Engineer: The target is an Imm33-like domain-containing protein from Flavobacteriales, or possibly one domain of it: MENQESGVLKRYIELQKLTCKKYNSDFTPIDEKFFIGISSNLELEPLNGLRHPKHGKMDGWYIWSGEWSDEDDFFKPLCLEHLIELKPEITKYLGLDIGFRFLTDKNGYEDVWFDENITELK

The starting design is a 74-residue minibinder: QKSIYKFFKENPDILKKTLKKAIQKGIIKNVTEEELEELFKSGKPYSEANGILRHAGKITIRKEDLEKLYKELQ

What is the site like?

Analyst: The target's strands present Asn48, Trp64, Arg101, Leu103, Tyr109, Asp111 and Trp113, and its loops add Pro46, Gly66, Glu67 and Trp68. All the structures and outcomes we discuss are computed predictions about the interface, not measurements.

Engineer: What does R54Y do in the binder's second strand?

Analyst: The starting design has no reliable pose, so Arg54 has no assignable partners. With tyrosine, predicted binding is weaker. This variant cannot be placed reliably either, leaving the loss unexplained.

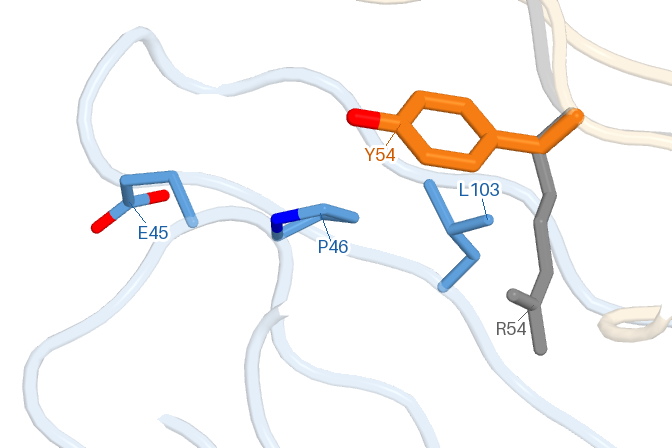
R54Y is shown near target Glu45, Pro46 and Leu103 (blue), with the old side chain gray, the new one orange, and the old binder laid onto the new pose. In every panel, a dashed line is a polar contact in that particular model; the text follows the consensus of the predictions, so the two can differ.

Engineer: And Y5I, in the first helix?

Analyst: Binder Tyr5 likewise has no known contacts. Predicted binding is about the same, and the pose stays uncertain. The starting design remains the running best.

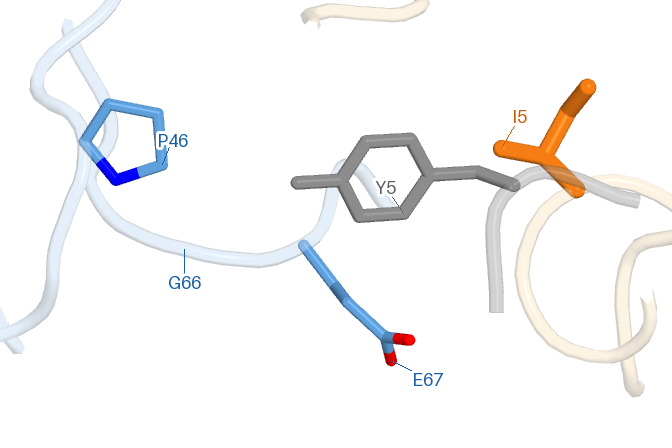
Y5I is shown beside target Pro46, Gly66 and Glu67.

Engineer: What about the loop edits S3V and P45I together with R54F?

Analyst: None of the old residues has a defined partner. This variant's predicted binding is weaker, and without a trustworthy pose I cannot say which hydrophobic replacement matters.

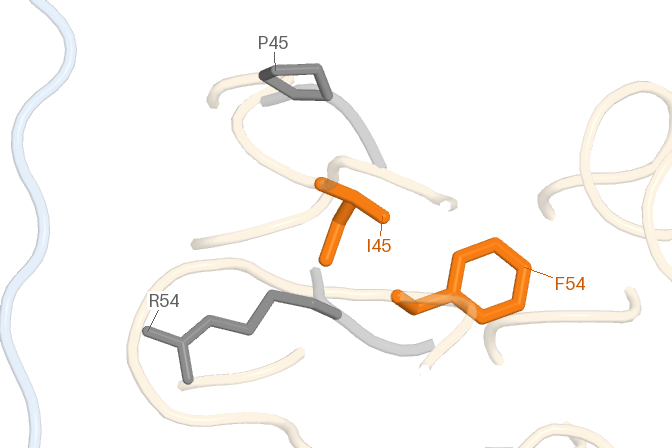
P45I and R54F are shown with the old binder laid onto the new pose and no target residue close enough to draw.

Engineer: How about I52T in the second strand, with A56G in the following loop?

Analyst: Binder Ile52 and Ala56 have no established contacts. Predicted binding is stronger, so both edits enter the running best. A pose emerges in which binder Thr52 grazes target Arg101 and binder Gly56 grazes target Tyr109. Such light contacts explain little. Threonine's polarity or glycine's flexibility may help this segment settle, but neither edit is tested alone.

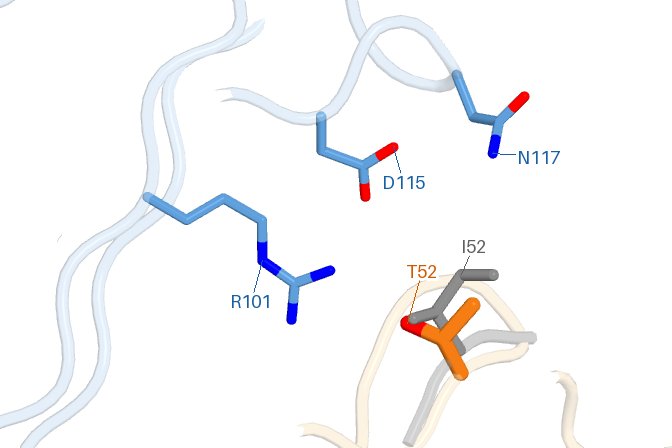
I52T is shown with target Arg101, Asp115 and Asn117.

Engineer: What happens with A49E, in the first strand?

Analyst: Binder Ala49 nestles against target Trp64 and Trp68, and its backbone hydrogen-bonds to target Arg101. Glutamate makes predicted binding far weaker, and the pose becomes unreliable. A longer, charged side chain probably fits poorly where a methyl group meets the rings.

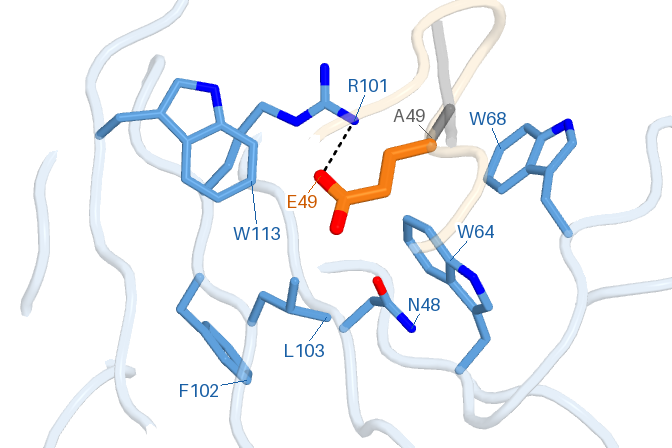
A49E is shown among target Trp64, Trp68, Arg101 and their neighbours.

Engineer: And E48L, one position earlier?

Analyst: Binder Glu48 only brushes target Trp68. Predicted binding is far stronger, and E48L is carried forward. Leucine also just brushes that ring, but contacts appear elsewhere: binder Tyr5, Pro45 and Asn50 now rest on target Trp68, Asp105 and Leu50, respectively. Binder Gly57 loses its backbone hydrogen bond to target Tyr109. Removing a negative charge may help the strand seat against a fairly acidic target.

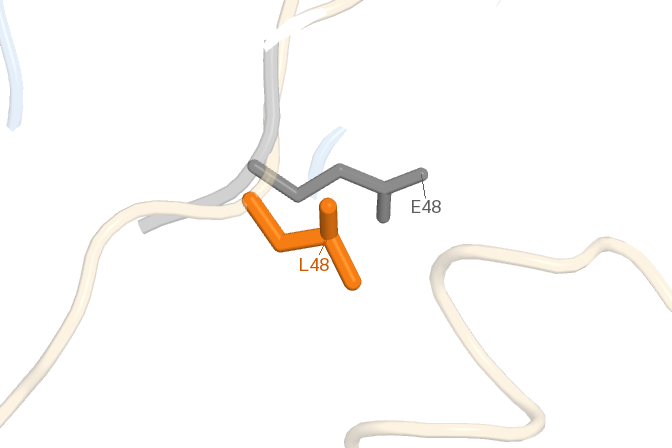
E48L is shown with no target residue near enough to draw.

Engineer: What does pairing Y5F with G56P do?

Analyst: Binder Tyr5 lies against target Trp68, while binder Gly56 skims target Tyr109. The pair leaves predicted binding far weaker, with no dependable pose. Proline may restrict the loop's backbone, though its effect is not separated from the loss of tyrosine's hydroxyl.

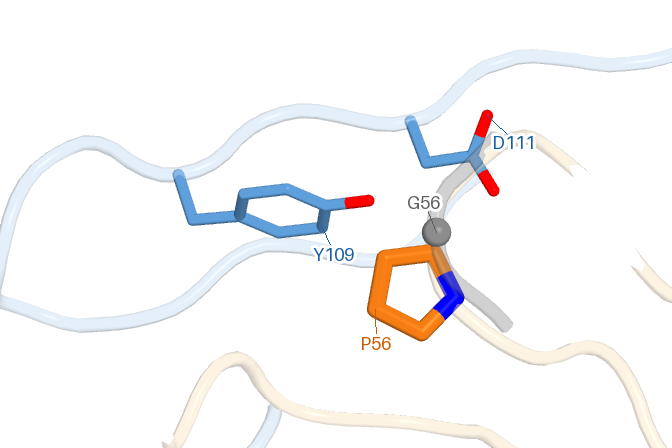
G56P is shown near target Tyr109 and Asp111.

Engineer: How does A49R fare?

Analyst: It replaces the binder alanine that contacts target Trp64, Trp68 and Arg101. Predicted binding is far weaker, and the placement becomes doubtful. Since either charge does badly here, the likely problem is excess size, burial of a charge, or both.

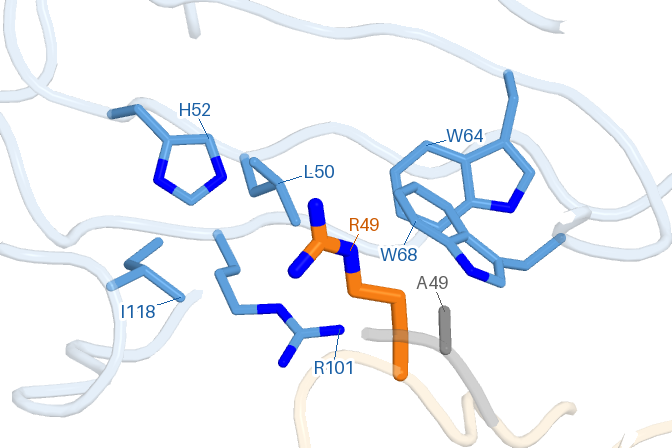
A49R is shown with target residues including Trp64, Trp68 and Arg101.

Engineer: What about Y46F, in the loop before the first strand?

Analyst: Binder Tyr46 lightly touches target Pro46 and Leu103. Without the hydroxyl, predicted binding is stronger, and Y46F joins the running best. Phenylalanine makes the same light contacts. Elsewhere, binder Ser3 gains a hydrogen bond to target Glu67, binder Tyr5 trades target Trp68 for Glu67, and binder Gly57 regains its backbone bond to target Tyr109. The less polar ring may suit its nonpolar neighbours and let the binder adjust.

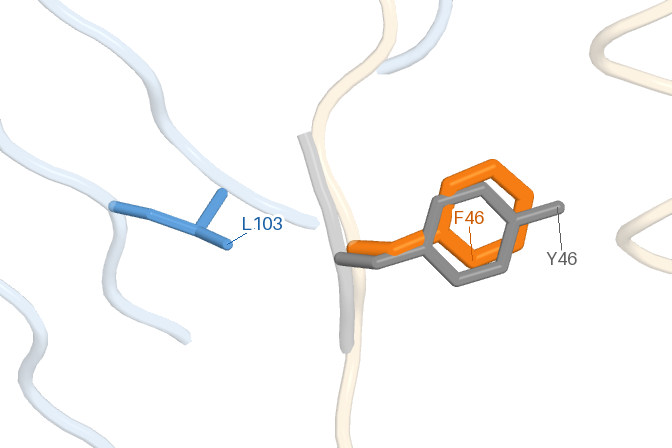
Y46F is shown beside target Leu103.

Engineer: Suppose the first strand takes both S47V and A49W?

Analyst: Binder Ser47 hydrogen-bonds to target Asn48 and leans on target Leu103, while binder Ala49 meets the target's tryptophan pair. Predicted binding comes out far weaker, without a credible pose. Valine cannot make serine's side-chain bond, and tryptophan probably crowds the site, so either could contribute.

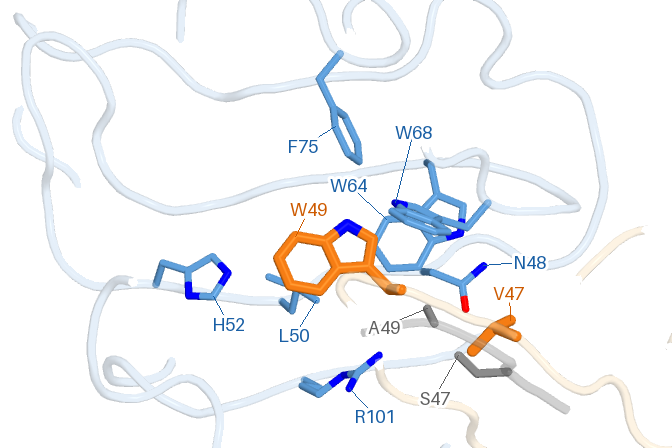
A49W and S47V are shown with target residues including Asn48, Trp64 and Trp68.

Engineer: And Y5H, K44R and A49K together?

Analyst: Binder Tyr5 covers target Gly66 and Glu67, the binder's loop residue Lys44 lies along target Tyr109, and binder Ala49 sits against the tryptophans. Here predicted binding is far weaker, and no new contacts can be trusted. A49K resembles the earlier charged replacements, making it a suspect, but it is not isolated.

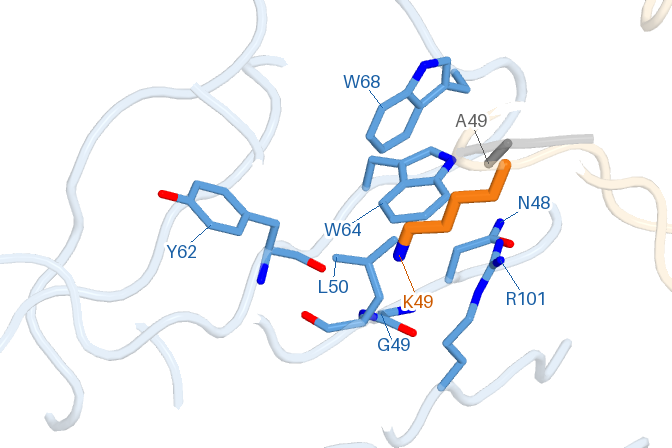
A49K is shown near target Trp64, Trp68 and Arg101, with the variant laid onto the earlier design's pose.

Engineer: What comes of K44R, N50Q and R54K?

Analyst: Binder Lys44 contacts target Tyr109, and binder Asn50, in a loop, contacts target Leu50. Binder Arg54 forms a salt bridge with target Asp111 and rests on target Trp113. Predicted binding is weaker. Yet those contacts all persist, binder Gln50 also reaches target Trp68 and Ile118, and binder Gly57 adds a backbone bond to target Asp111. The contacts do not explain the loss.

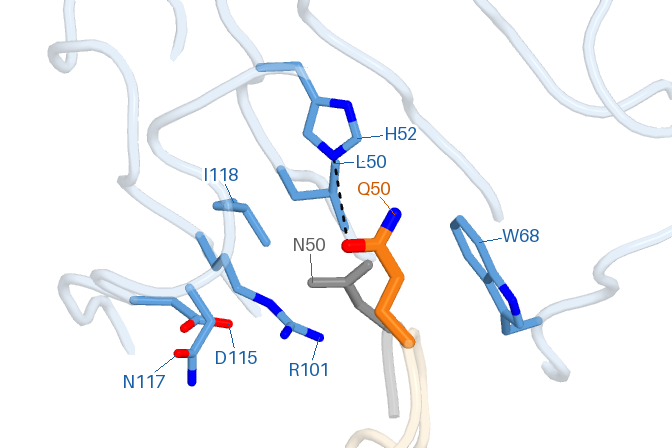
N50Q is shown with target residues including Leu50, Trp68 and Ile118.

Engineer: How about F46I, A49V and N50V?

Analyst: Binder Phe46 grazes target Pro46 and Leu103, binder Ala49 meets the tryptophans, and binder Asn50 touches target Leu50. The result is far weaker predicted binding and an unresolved pose. All three replacements branch close to the backbone, which might crowd the interface or strain the loops, but no single edit can be blamed.

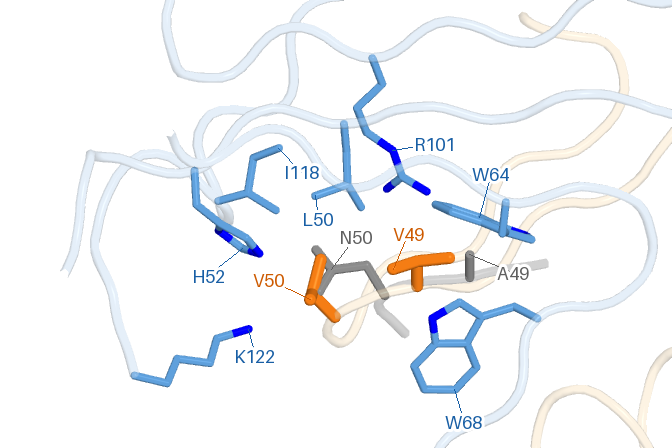
N50V and A49V are shown with target residues including Leu50, Trp64 and Trp68.

Engineer: What do I4L, Y5F and F7I do in the first helix?

Analyst: Binder Ile4 and Phe7 make no consistent target contact, while binder Tyr5 sits on target Gly66 and Glu67. Predicted binding is stronger, and all three edits pass into the running best. Binder Phe5 keeps those partners and adds target Pro46, whereas binder Leu4 and Ile7 still lack steady ones. Ring packing against proline may help, as may changes within the helix. This also casts suspicion on G56P in the earlier pairing with Y5F, although the surrounding sequence differs.

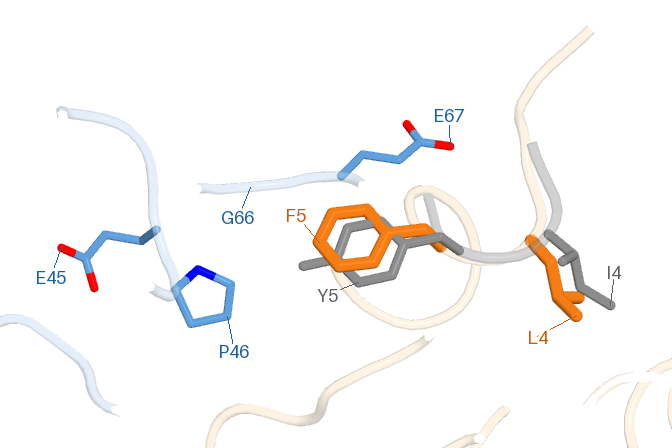
Y5F and I4L are shown with target Glu45, Pro46, Gly66 and Glu67.

Engineer: What does S47V do alone?

Analyst: Binder Ser47 still bonds to target Asn48 and touches target Leu103. Valine by itself makes predicted binding far weaker and the pose uncertain. The likely cause is the missing hydroxyl, the added bulk, or both.

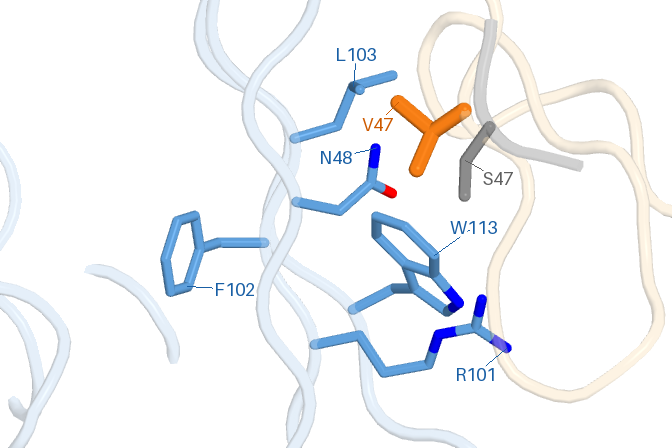
S47V is shown near target Asn48, Arg101 and Leu103, with the variant laid onto the earlier design's pose.

Engineer: And the loop edits S3P, P45R and F46L?

Analyst: Binder Ser3 hydrogen-bonds to target Glu67. Binder Pro45 tucks against target Pro46, Leu103, Asp105 and Tyr109, and binder Phe46 brushes the first two. Predicted binding turns far weaker, with no settled placement. Losing serine's bond or proline's compact, rigid ring could matter, but the edits' effects cannot be separated.

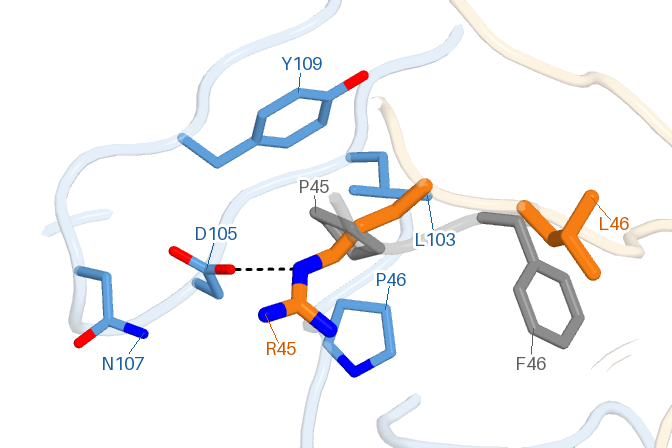
P45R and F46L are shown with target Pro46, Leu103, Asp105, Asn107 and Tyr109.

Engineer: What about G57F, in the loop after the second strand?

Analyst: Binder Gly57 bonds through its backbone to target Tyr109. With phenylalanine, predicted binding is far weaker and the pose is no longer dependable. That bond may require a backbone shape or close approach that glycine allows.

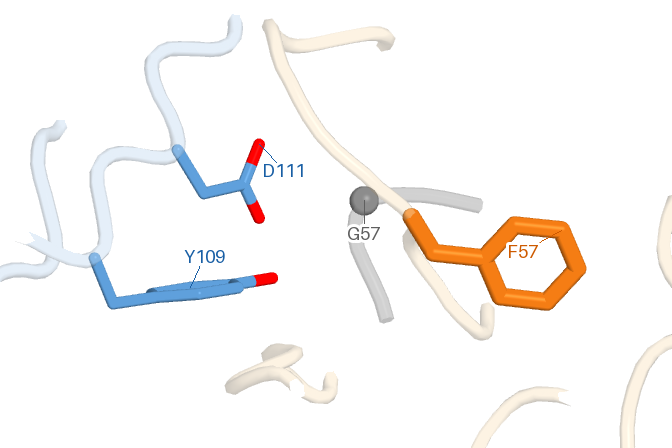
G57F is shown near target Tyr109 and Asp111, with the variant laid onto the earlier design's pose.

Engineer: How do F5H, A49E and G56D fare together?

Analyst: Binder Phe5 contacts target Pro46, Gly66 and Glu67, binder Ala49 meets the tryptophans, and binder Gly56 skims target Tyr109. Predicted binding is far weaker, and the binder cannot be confidently placed. A49E alone causes a large loss in an earlier variant and could suffice here, so the other edits' roles remain unclear.

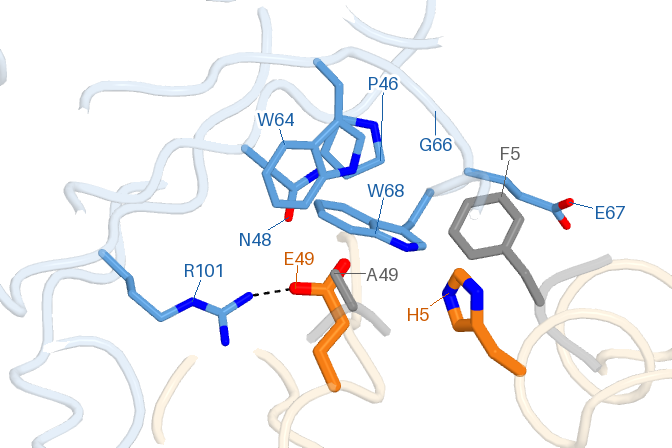
A49E and F5H are shown with target residues including Pro46, Trp64, Glu67 and Trp68.

Engineer: Which design is best overall?

Analyst: It carries I4L, Y5F, F7I, Y46F, E48L, I52T and A56G, with a confidently modelled interface and far stronger predicted binding than the start. Its sequence is: QKSLFKIFKENPDILKKTLKKAIQKGIIKNVTEEELEELFKSGKPFSLANGTLRHGGKITIRKEDLEKLYKELQ

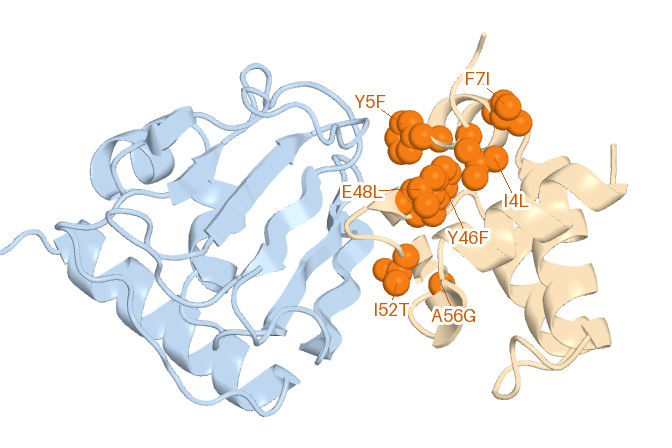
The whole complex shows the target in pale blue and the binder in pale orange, with side chains that differ from the start as orange spheres.

Engineer: So what does this target want from a binder?

Analyst: The predictions favor small side chains at two positions in the binder's first strand: serine at 47 to hydrogen-bond with target Asn48, and alanine at 49 to fit against target Trp64 and Trp68 while its backbone bonds to target Arg101. They also favor glycine at binder position 57, whose backbone bonds to target Tyr109.

Around these, binder Arg54 offers a positive charge to target Asp111 and lies on target Trp113, binder Lys44 and Pro45 cover target Tyr109, and binder Phe5 sets a ring against target Pro46, Gly66 and Glu67. Binder Ser3 and Lys9 hydrogen-bond to target Glu67 and the backbone of target Glu45, respectively. The need for each of these side chains is less firmly established.

The predictions also favor leucine over glutamate at binder position 48 and phenylalanine over tyrosine at 46, despite little direct contact, while Thr52 with Gly56 and the helix edits are supported only as groups. They argue against long, charged side chains at binder position 49, valine at 47 and a bulky ring at 57, and more tentatively against other enlargements at 49 and proline at 56.